User: What surface of the target, sorting nexin-15, does this minibinder cover?

Target: MSRQAKDDFLRHYTVSDPRTHPKGYTEYKVTAQFISKKDPEDVKEVVVWKRYSDFHKLHGDLAYTHRNLFRRLEEFPAFPRAQVFGRFEASVIEERRKGAEDLLRFTVHIPALNNSPQLKEFFRGGEVTRPSEASRDLHILPPPLIPTPLPTPPGSSLTSDLWQ

Starting binder: QSSPASLAAAIEIFRIMREKKASASEIFYYLEKILKASGVSEAEYEFIMSAFEQLVEAGEAEDEEYLEAFLEELIEIFKKLKKKAQQ

Backbone model:
């Protein structure tokens, strides 16, 4: 009984809606759905906005945990390498979106990752909603199409702070 | 006006920075000087400087992987410029 709330939820992750931040990086909408096994209409969502470097750090932290638990593991999902000059290409944005989604969905089936403090911290401060109070069916949405073209580069000069 | 020799020299400096894991401050200090000495066009200069400035504004210049990617990609850009200068 006491542990029923934790074990009674399916988790489903989506990464969607890439958008350009004025500081010159792409943000992604990350949604964690918690769907009650006993009452599928009882759904909670946590939403955060994250960028490539957030996912890259999470990937490294979870890979370390996974390797320590599952010696000689070759099945941990790959994650796209950093790219600077091509980072606004639609193909790179989509590759990063899919890599991030694959990473999160991989954690669902591995309790040590699914319950890791790094994953919990990744969602900390996220907006919590109940979709029965939202305006749409939230079970699984199709991924968004490639967003409107990237960014006017912010174009602003470096701050002198870099040059302390 | 760039030459194959000046572009090759820039490539070697970028390789050294990558091997030594140069900090964002070190790259920023030298980058303008290297680009000017290499003789790249004003457009090439602005393209490269803008990309680095955006990394700094985004807070990504403190991440070693971004800096390594920046230098690796810059080496590839300069290899292409050098090849064009030899034609």

Reply: It covers a patch made mostly of loops. The binder's third and fourth helices surround target Phe85 and touch the stretch from Ala82 to Arg87, with further contacts between target Arg51 and His56. All structures and outcomes here are model predictions, untested by experiment.

User: How would you classify the affinity effect of changing binder leucine 55 to isoleucine, glutamate 60 to glutamine and glutamate 65 to arginine?

Reply: Strongly affinity-reducing, by prediction, with no reliable bound arrangement. Binder Glu60 originally forms a salt bridge with target Arg51, while Glu65 hydrogen-bonds to target His56 and the Ala82 backbone. Removing both acids may disrupt these pairings, but no change is isolated. The starting design stays.

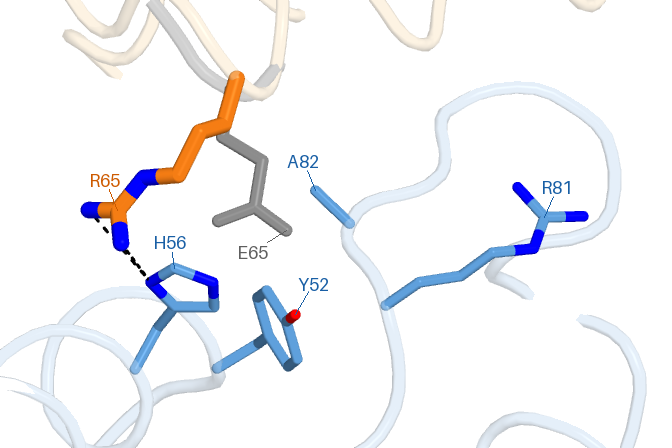
Glutamate 65 to arginine, with the old side chain gray, the new one orange, and target Tyr52, His56, Arg81 and Ala82 blue. Here and below, any dashes link polar atoms that lie close in one sampled model; a bond that most other predictions lack is treated as absent in the text.

User: Does lysine 84 to arginine weaken the interaction?

Reply: No, the predicted interaction is essentially unaffected. Neither side chain on the fourth helix makes lasting contact with the target, and lysine stays.

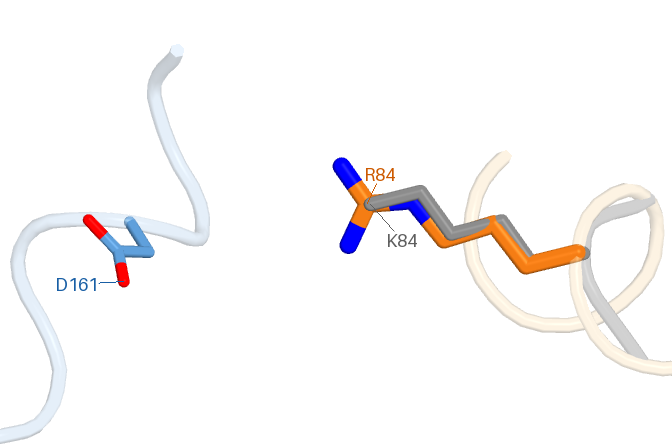
Lysine 84 to arginine, shown with target Asp161.

User: Would the binder hold on more firmly with alanine 51 to threonine?

Reply: Yes, more firmly in the model, making this the best design so far. Both residues rest against target Phe85, but the binder shifts, bringing its Phe47 against target Leu158 and Leu162. The larger, branched threonine may adjust how the third helix sits.

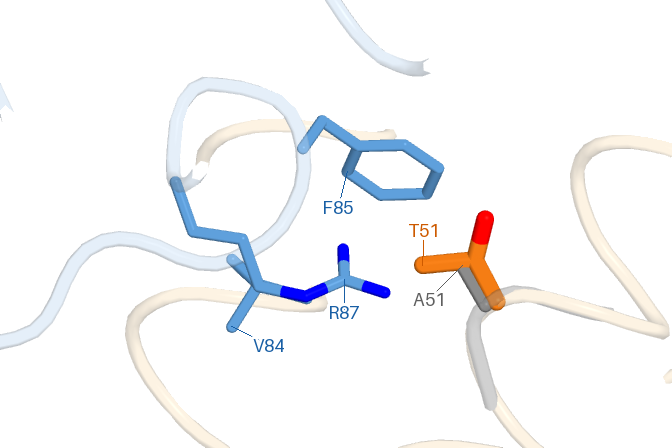
Alanine 51 to threonine, with target Val84, Phe85 and Arg87.

User: Building on that, how do you classify alanine 43 to valine, glutamate 44 to aspartate and glutamate 57 to arginine?

Reply: As affinity-enhancing in the prediction, so all three carry forward. On the third helix, Val43 reaches target Pro153 and Ser156, where alanine has no steady contact. Glu44 only grazes target Leu162, whereas the shorter Asp44 hydrogen-bonds to target Ser156 and Ser157 and lies against Leu158. Position 57 just brushes target Lys23 either way. The new loop contacts plausibly explain the gain, though the credit cannot be divided.

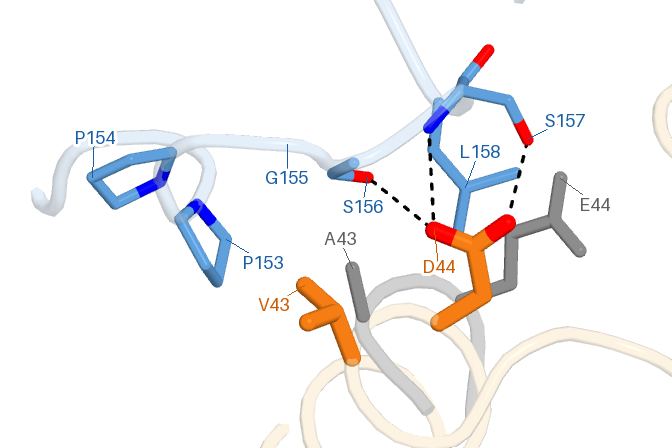
Glutamate 44 to aspartate and alanine 43 to valine, with target Pro153 through Leu158.

User: Does glutamate 73 to lysine weaken the interaction?

Reply: Yes, predicted binding weakens greatly, so glutamate stays. From the fourth helix, Glu73 hydrogen-bonds to the backbone of target Val84 and Phe85 and pairs with target Arg81. Lysine touches target Phe85 and Trp163 but makes none of those bonds, and the binder shifts. A carboxylate can accept hydrogen bonds from backbone amides and lysine cannot, which probably explains the loss.

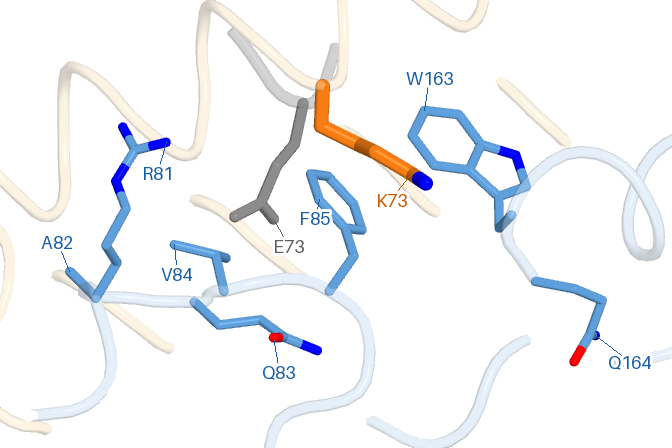
Glutamate 73 to lysine, with target Arg81, Val84, Phe85 and Trp163.

User: Would the grip be firmer with glutamine 54 to arginine, glutamate 73 to arginine and leucine 81 to phenylalanine?

Reply: No, it is predicted to be far looser, and none is kept. The original residues supply, respectively, a hydrogen bond to target Arg87, the backbone bonds just described, and contact with target Leu158. Their replacements yield no dependable complex. Losing Glu73 could be enough, though the other changes may contribute.

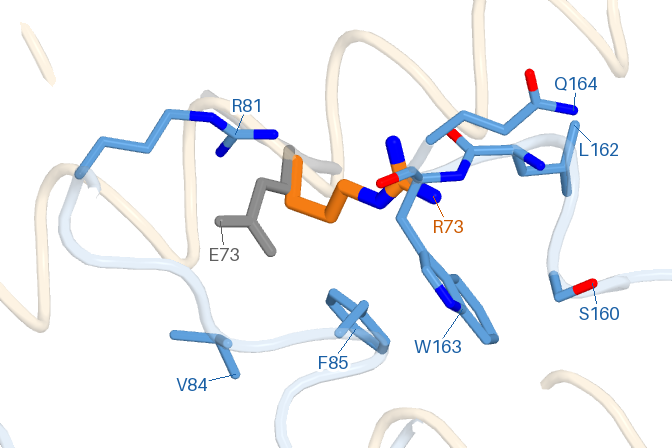
Glutamate 73 to arginine, with target Arg81, Val84, Phe85 and Trp163.

User: Is alanine 69 to isoleucine with phenylalanine 70 to valine enhancing, reducing or neutral?

Reply: It sharply reduces computed affinity, and both are dropped. Position 69 still touches target Ala82, but Val70 reaches only target Val84, whereas Phe70 also meets Phe85. Binder Phe47 loses target Phe85 too. Poorer burial of that ring or crowding by isoleucine could be responsible.

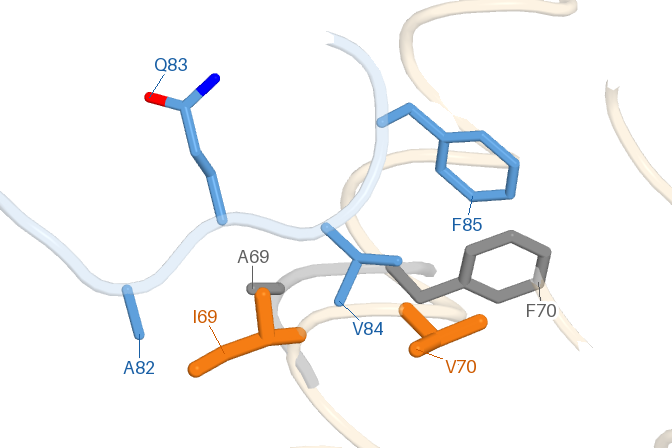
Phenylalanine 70 to valine and alanine 69 to isoleucine, with target Ala82 through Phe85.

User: Do leucine 55 to phenylalanine and leucine 74 to valine weaken the interaction?

Reply: Yes, the modelled interaction weakens, so both leucines stay. Position 55 still meets target Val84 and position 74 target Phe85, but binder Val43 loses target Pro153 and Ser156, and Asp44 loses its bond to that serine. Reshaping these hydrophobic side chains may disturb the fit farther away.

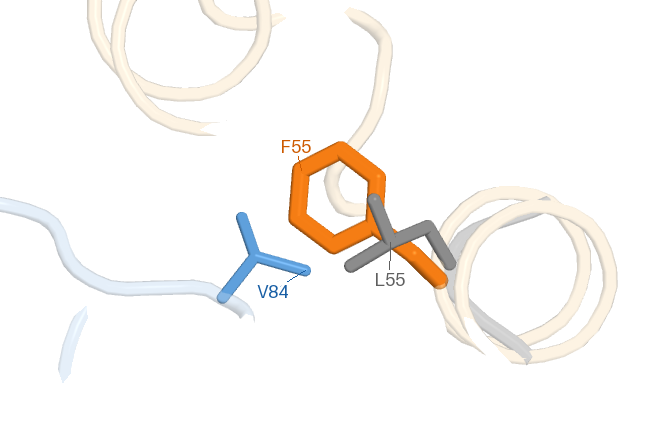
Leucine 55 to phenylalanine, with target Val84.

User: Would valine 43 to alanine and glutamate 65 to isoleucine give a firmer hold?

Reply: No, the expected hold is about as firm as before, and neither is adopted. Alanine gives up valine's contacts with target Pro153 and Ser156. Isoleucine trades a hydrogen bond to target His56 for packing against His56 and Ala82. Gains and losses may cancel.

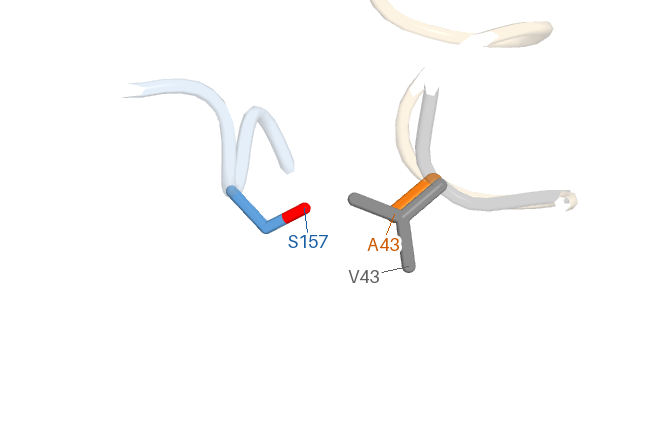
Valine 43 to alanine, with target Ser157.

User: How do you classify tyrosine 66 to methionine?

Reply: It is predicted to enhance affinity and becomes the best design so far. This fourth-helix position exchanges contact with target Tyr52 for Ala82, and binder Glu65 settles against target His56, although binder Phe47 loses target Trp163. Flexible methionine may fit beside the loop more easily than a rigid ring.

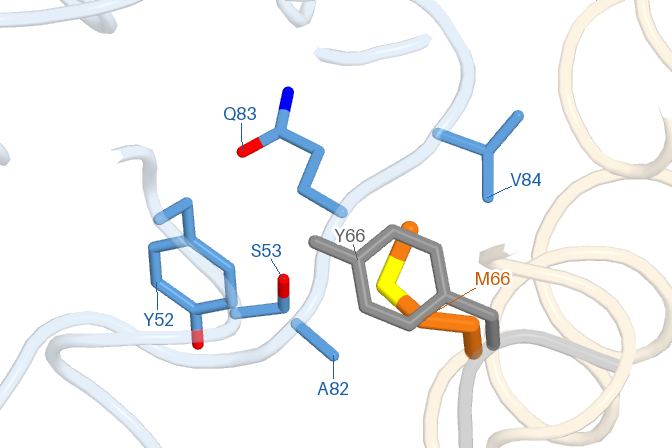
Tyrosine 66 to methionine, with target Tyr52, Ser53 and Ala82.

User: Does valine 43 to alanine with glutamate 65 to phenylalanine weaken the interaction?

Reply: No, it tightens in the prediction, and both changes carry forward. Phe65 gives up the hydrogen bond to target His56 but spreads across Ser53, His56 and Lys57. Ala43 touches target Gly155 in place of Pro153, keeping Ser156. Binder Asp63 gains a salt bridge to target Lys57, and Phe47 regains target Trp163. A broad ring seems to suit that target helix, though its effect is not isolated.

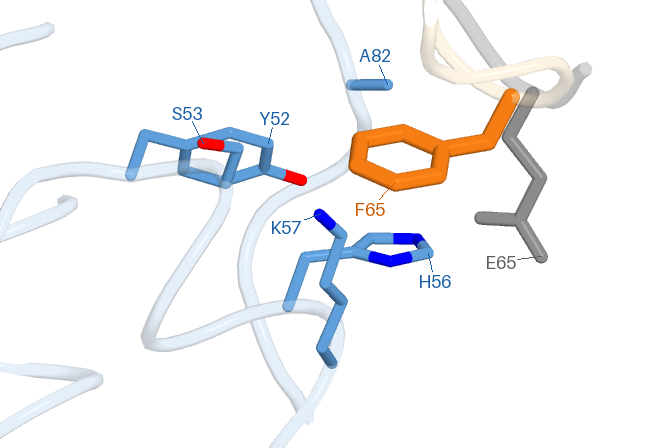
Glutamate 65 to phenylalanine, with target Ser53, His56 and Lys57.

User: Would the binder hold more firmly with leucine 74 to glutamine?

Reply: No, about as firmly, according to the model. Leucine lies against target Phe85 while glutamine only skims it, suggesting that this particular contact contributes little. Leucine stays.

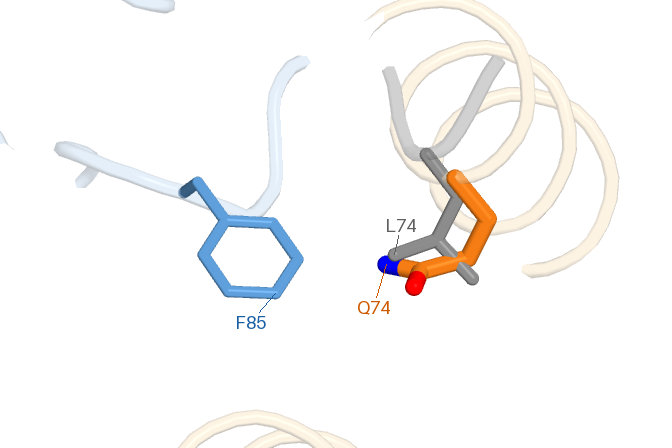
Leucine 74 to glutamine, with target Phe85.

User: Is isoleucine 48 to tyrosine enhancing, reducing or neutral?

Reply: Neutral for predicted affinity, so isoleucine stays. This third-helix position switches from target Leu158 to Phe85, while binder Ala43 loses its contacts and Asp44 its bond to target Ser156. The new aromatic contact may merely offset those losses.

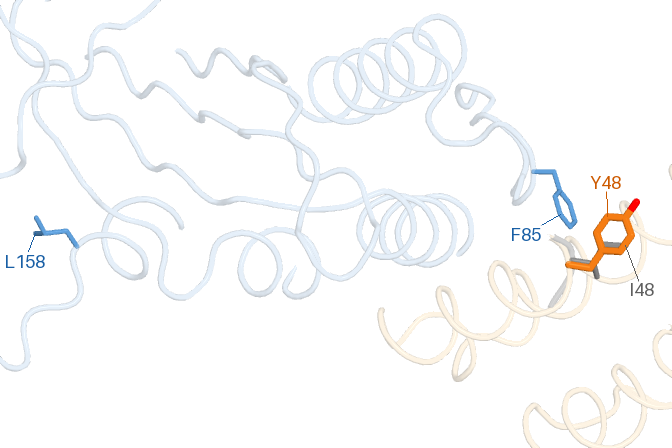
Isoleucine 48 to tyrosine, with target Phe85 and Leu158.

User: Do aspartate 44 to serine, arginine 57 to lysine and glutamate 73 to isoleucine weaken the interaction?

Reply: Yes, severely in the prediction, which finds no convincing placement for the binder. None is kept. Arg57 hardly meets the target, but Asp44 bonds to target Ser156 and Ser157, and Glu73 to the backbone of target Val84 and Phe85. Isoleucine's side chain cannot hydrogen-bond and serine is shorter than aspartate, so both attachments may fail together.

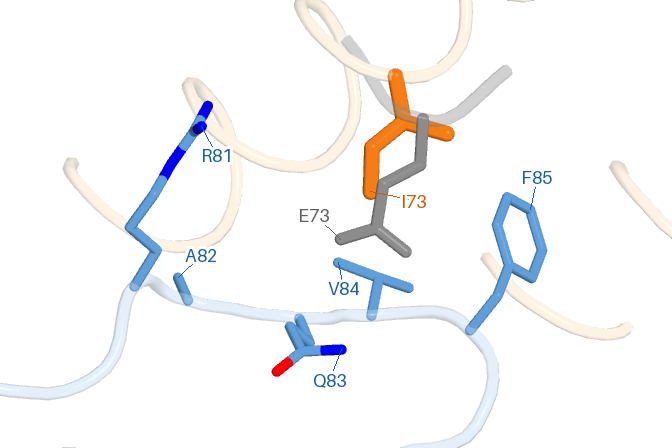
Glutamate 73 to isoleucine, with target Arg81 through Phe85.

User: Would serine 50 to phenylalanine and leucine 55 to tryptophan make the hold firmer?

Reply: No, the computed hold is less firm, and both are dropped. Phe50 rests on target Leu150, which serine only grazes, and Trp55 keeps target Val84 while adding Arg87. However, binder Gln54 loses its bond to target Arg87, and Asp63 its salt bridge to target Lys57. The added bulk may displace useful polar contacts.

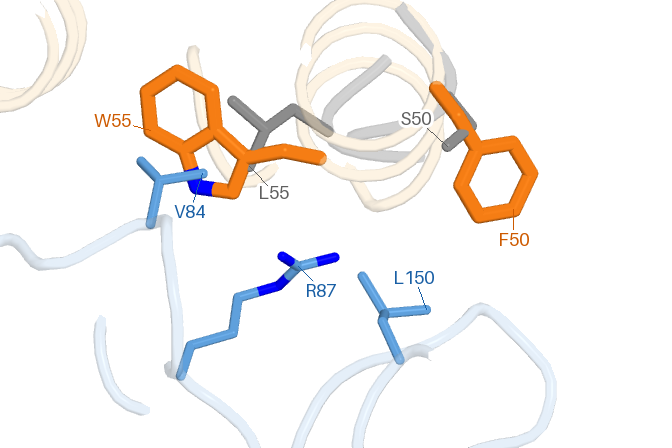
Leucine 55 to tryptophan and serine 50 to phenylalanine, with target Val84, Arg87 and Leu150.

User: How do you classify alanine 43 to methionine with glutamate 73 to leucine?

Reply: As strongly affinity-reducing in the model, with no trustworthy bound structure, so neither is kept. Methionine replaces a small residue lying against target Gly155 and Ser156. Leucine cannot reproduce Glu73's bonds to the target backbone, the likelier cause given the other replacements there.

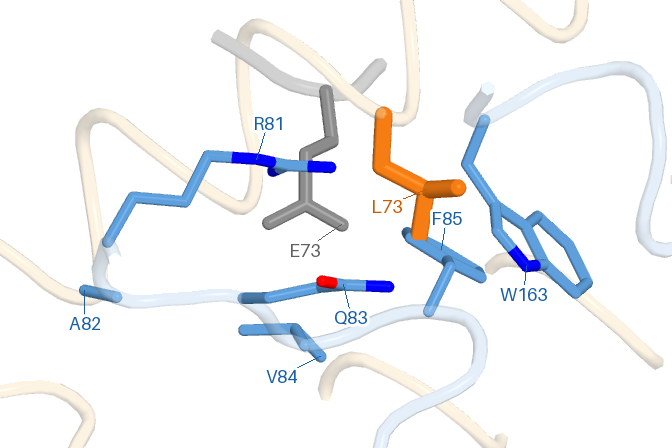
Glutamate 73 to leucine, with target Arg81 through Phe85 and Trp163.

User: Does alanine 69 to glycine weaken the interaction?

Reply: Yes, predicted binding is far weaker, and alanine stays. Without the methyl group, contact with target Ala82 nearly vanishes. Binder Phe65 leaves target Ser53 and Lys57 for Ala82, and binder Asp63 loses its salt bridge. The methyl probably helps seat the fourth helix, which flexible glycine may also destabilize.

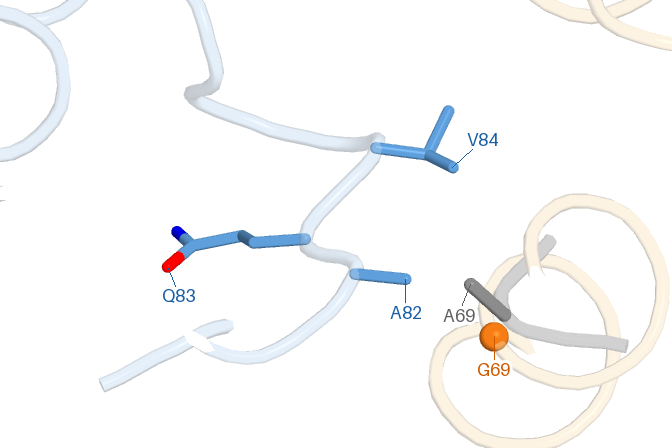
Alanine 69 to glycine, with target Ala82, Gln83 and Val84.

User: Would the binder hold more firmly with leucine 74 to tyrosine?

Reply: No, less firmly by prediction, so leucine stays. Tyrosine leaves target Phe85 and only brushes Leu158, while binder Thr51 and Phe70 also lose target Phe85. Since glutamine is tolerated here, bulk is a likelier problem than polarity.

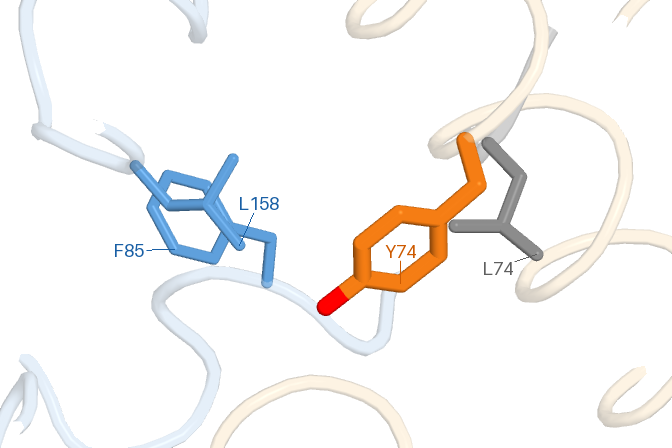
Leucine 74 to tyrosine, with target Phe85 and Leu158.

User: Which design is best overall, and what does this target want from a binder?

Reply: The best combines glutamate 44 to aspartate, alanine 51 to threonine, glutamate 57 to arginine, glutamate 65 to phenylalanine and tyrosine 66 to methionine, with position 43 back at alanine. It is predicted to bind far better than the start, through a confidently modelled interface.

Final binder: QSSPASLAAAIEIFRIMREKKASASEIFYYLEKILKASGVSEADYEFIMSTFEQLVRAGEAEDEFMLEAFLEELIEIFKKLKKKAQQ

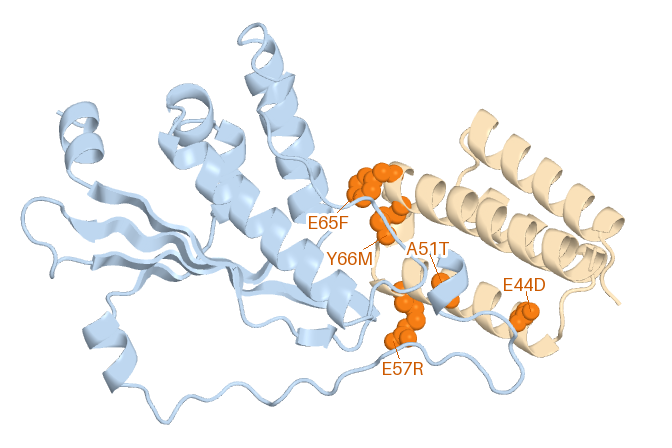
The whole final complex, with the target pale blue, the binder pale orange and side chains that differ from the start as orange spheres.

Above all, the predictions favor binder Glu73 bonding to the backbone of target Val84 and Phe85; every design replacing it with a basic or hydrophobic residue fares far worse. Around those two target residues they favor a largely nonpolar cradle of binder Phe47, Thr51, Leu55, Phe70, Leu74 and Ile77, with small Ala69 against target Ala82.

On one flank, they favor a short hydrogen-bond acceptor, binder Asp44, at target Ser156 and Ser157. On the other, they favor flexible Met66 and aromatic Phe65, the latter over target Ser53, His56 and Lys57, supported by binder Asp63 pairing with that lysine. The evidence for Asp44 and Phe65 comes from combined changes.

The predictions argue against glycine at binder position 69 and tyrosine at 74. Less certainly, because the changes come in pairs, they also disfavor large rings at 55, and enlarging 69 while shrinking 70.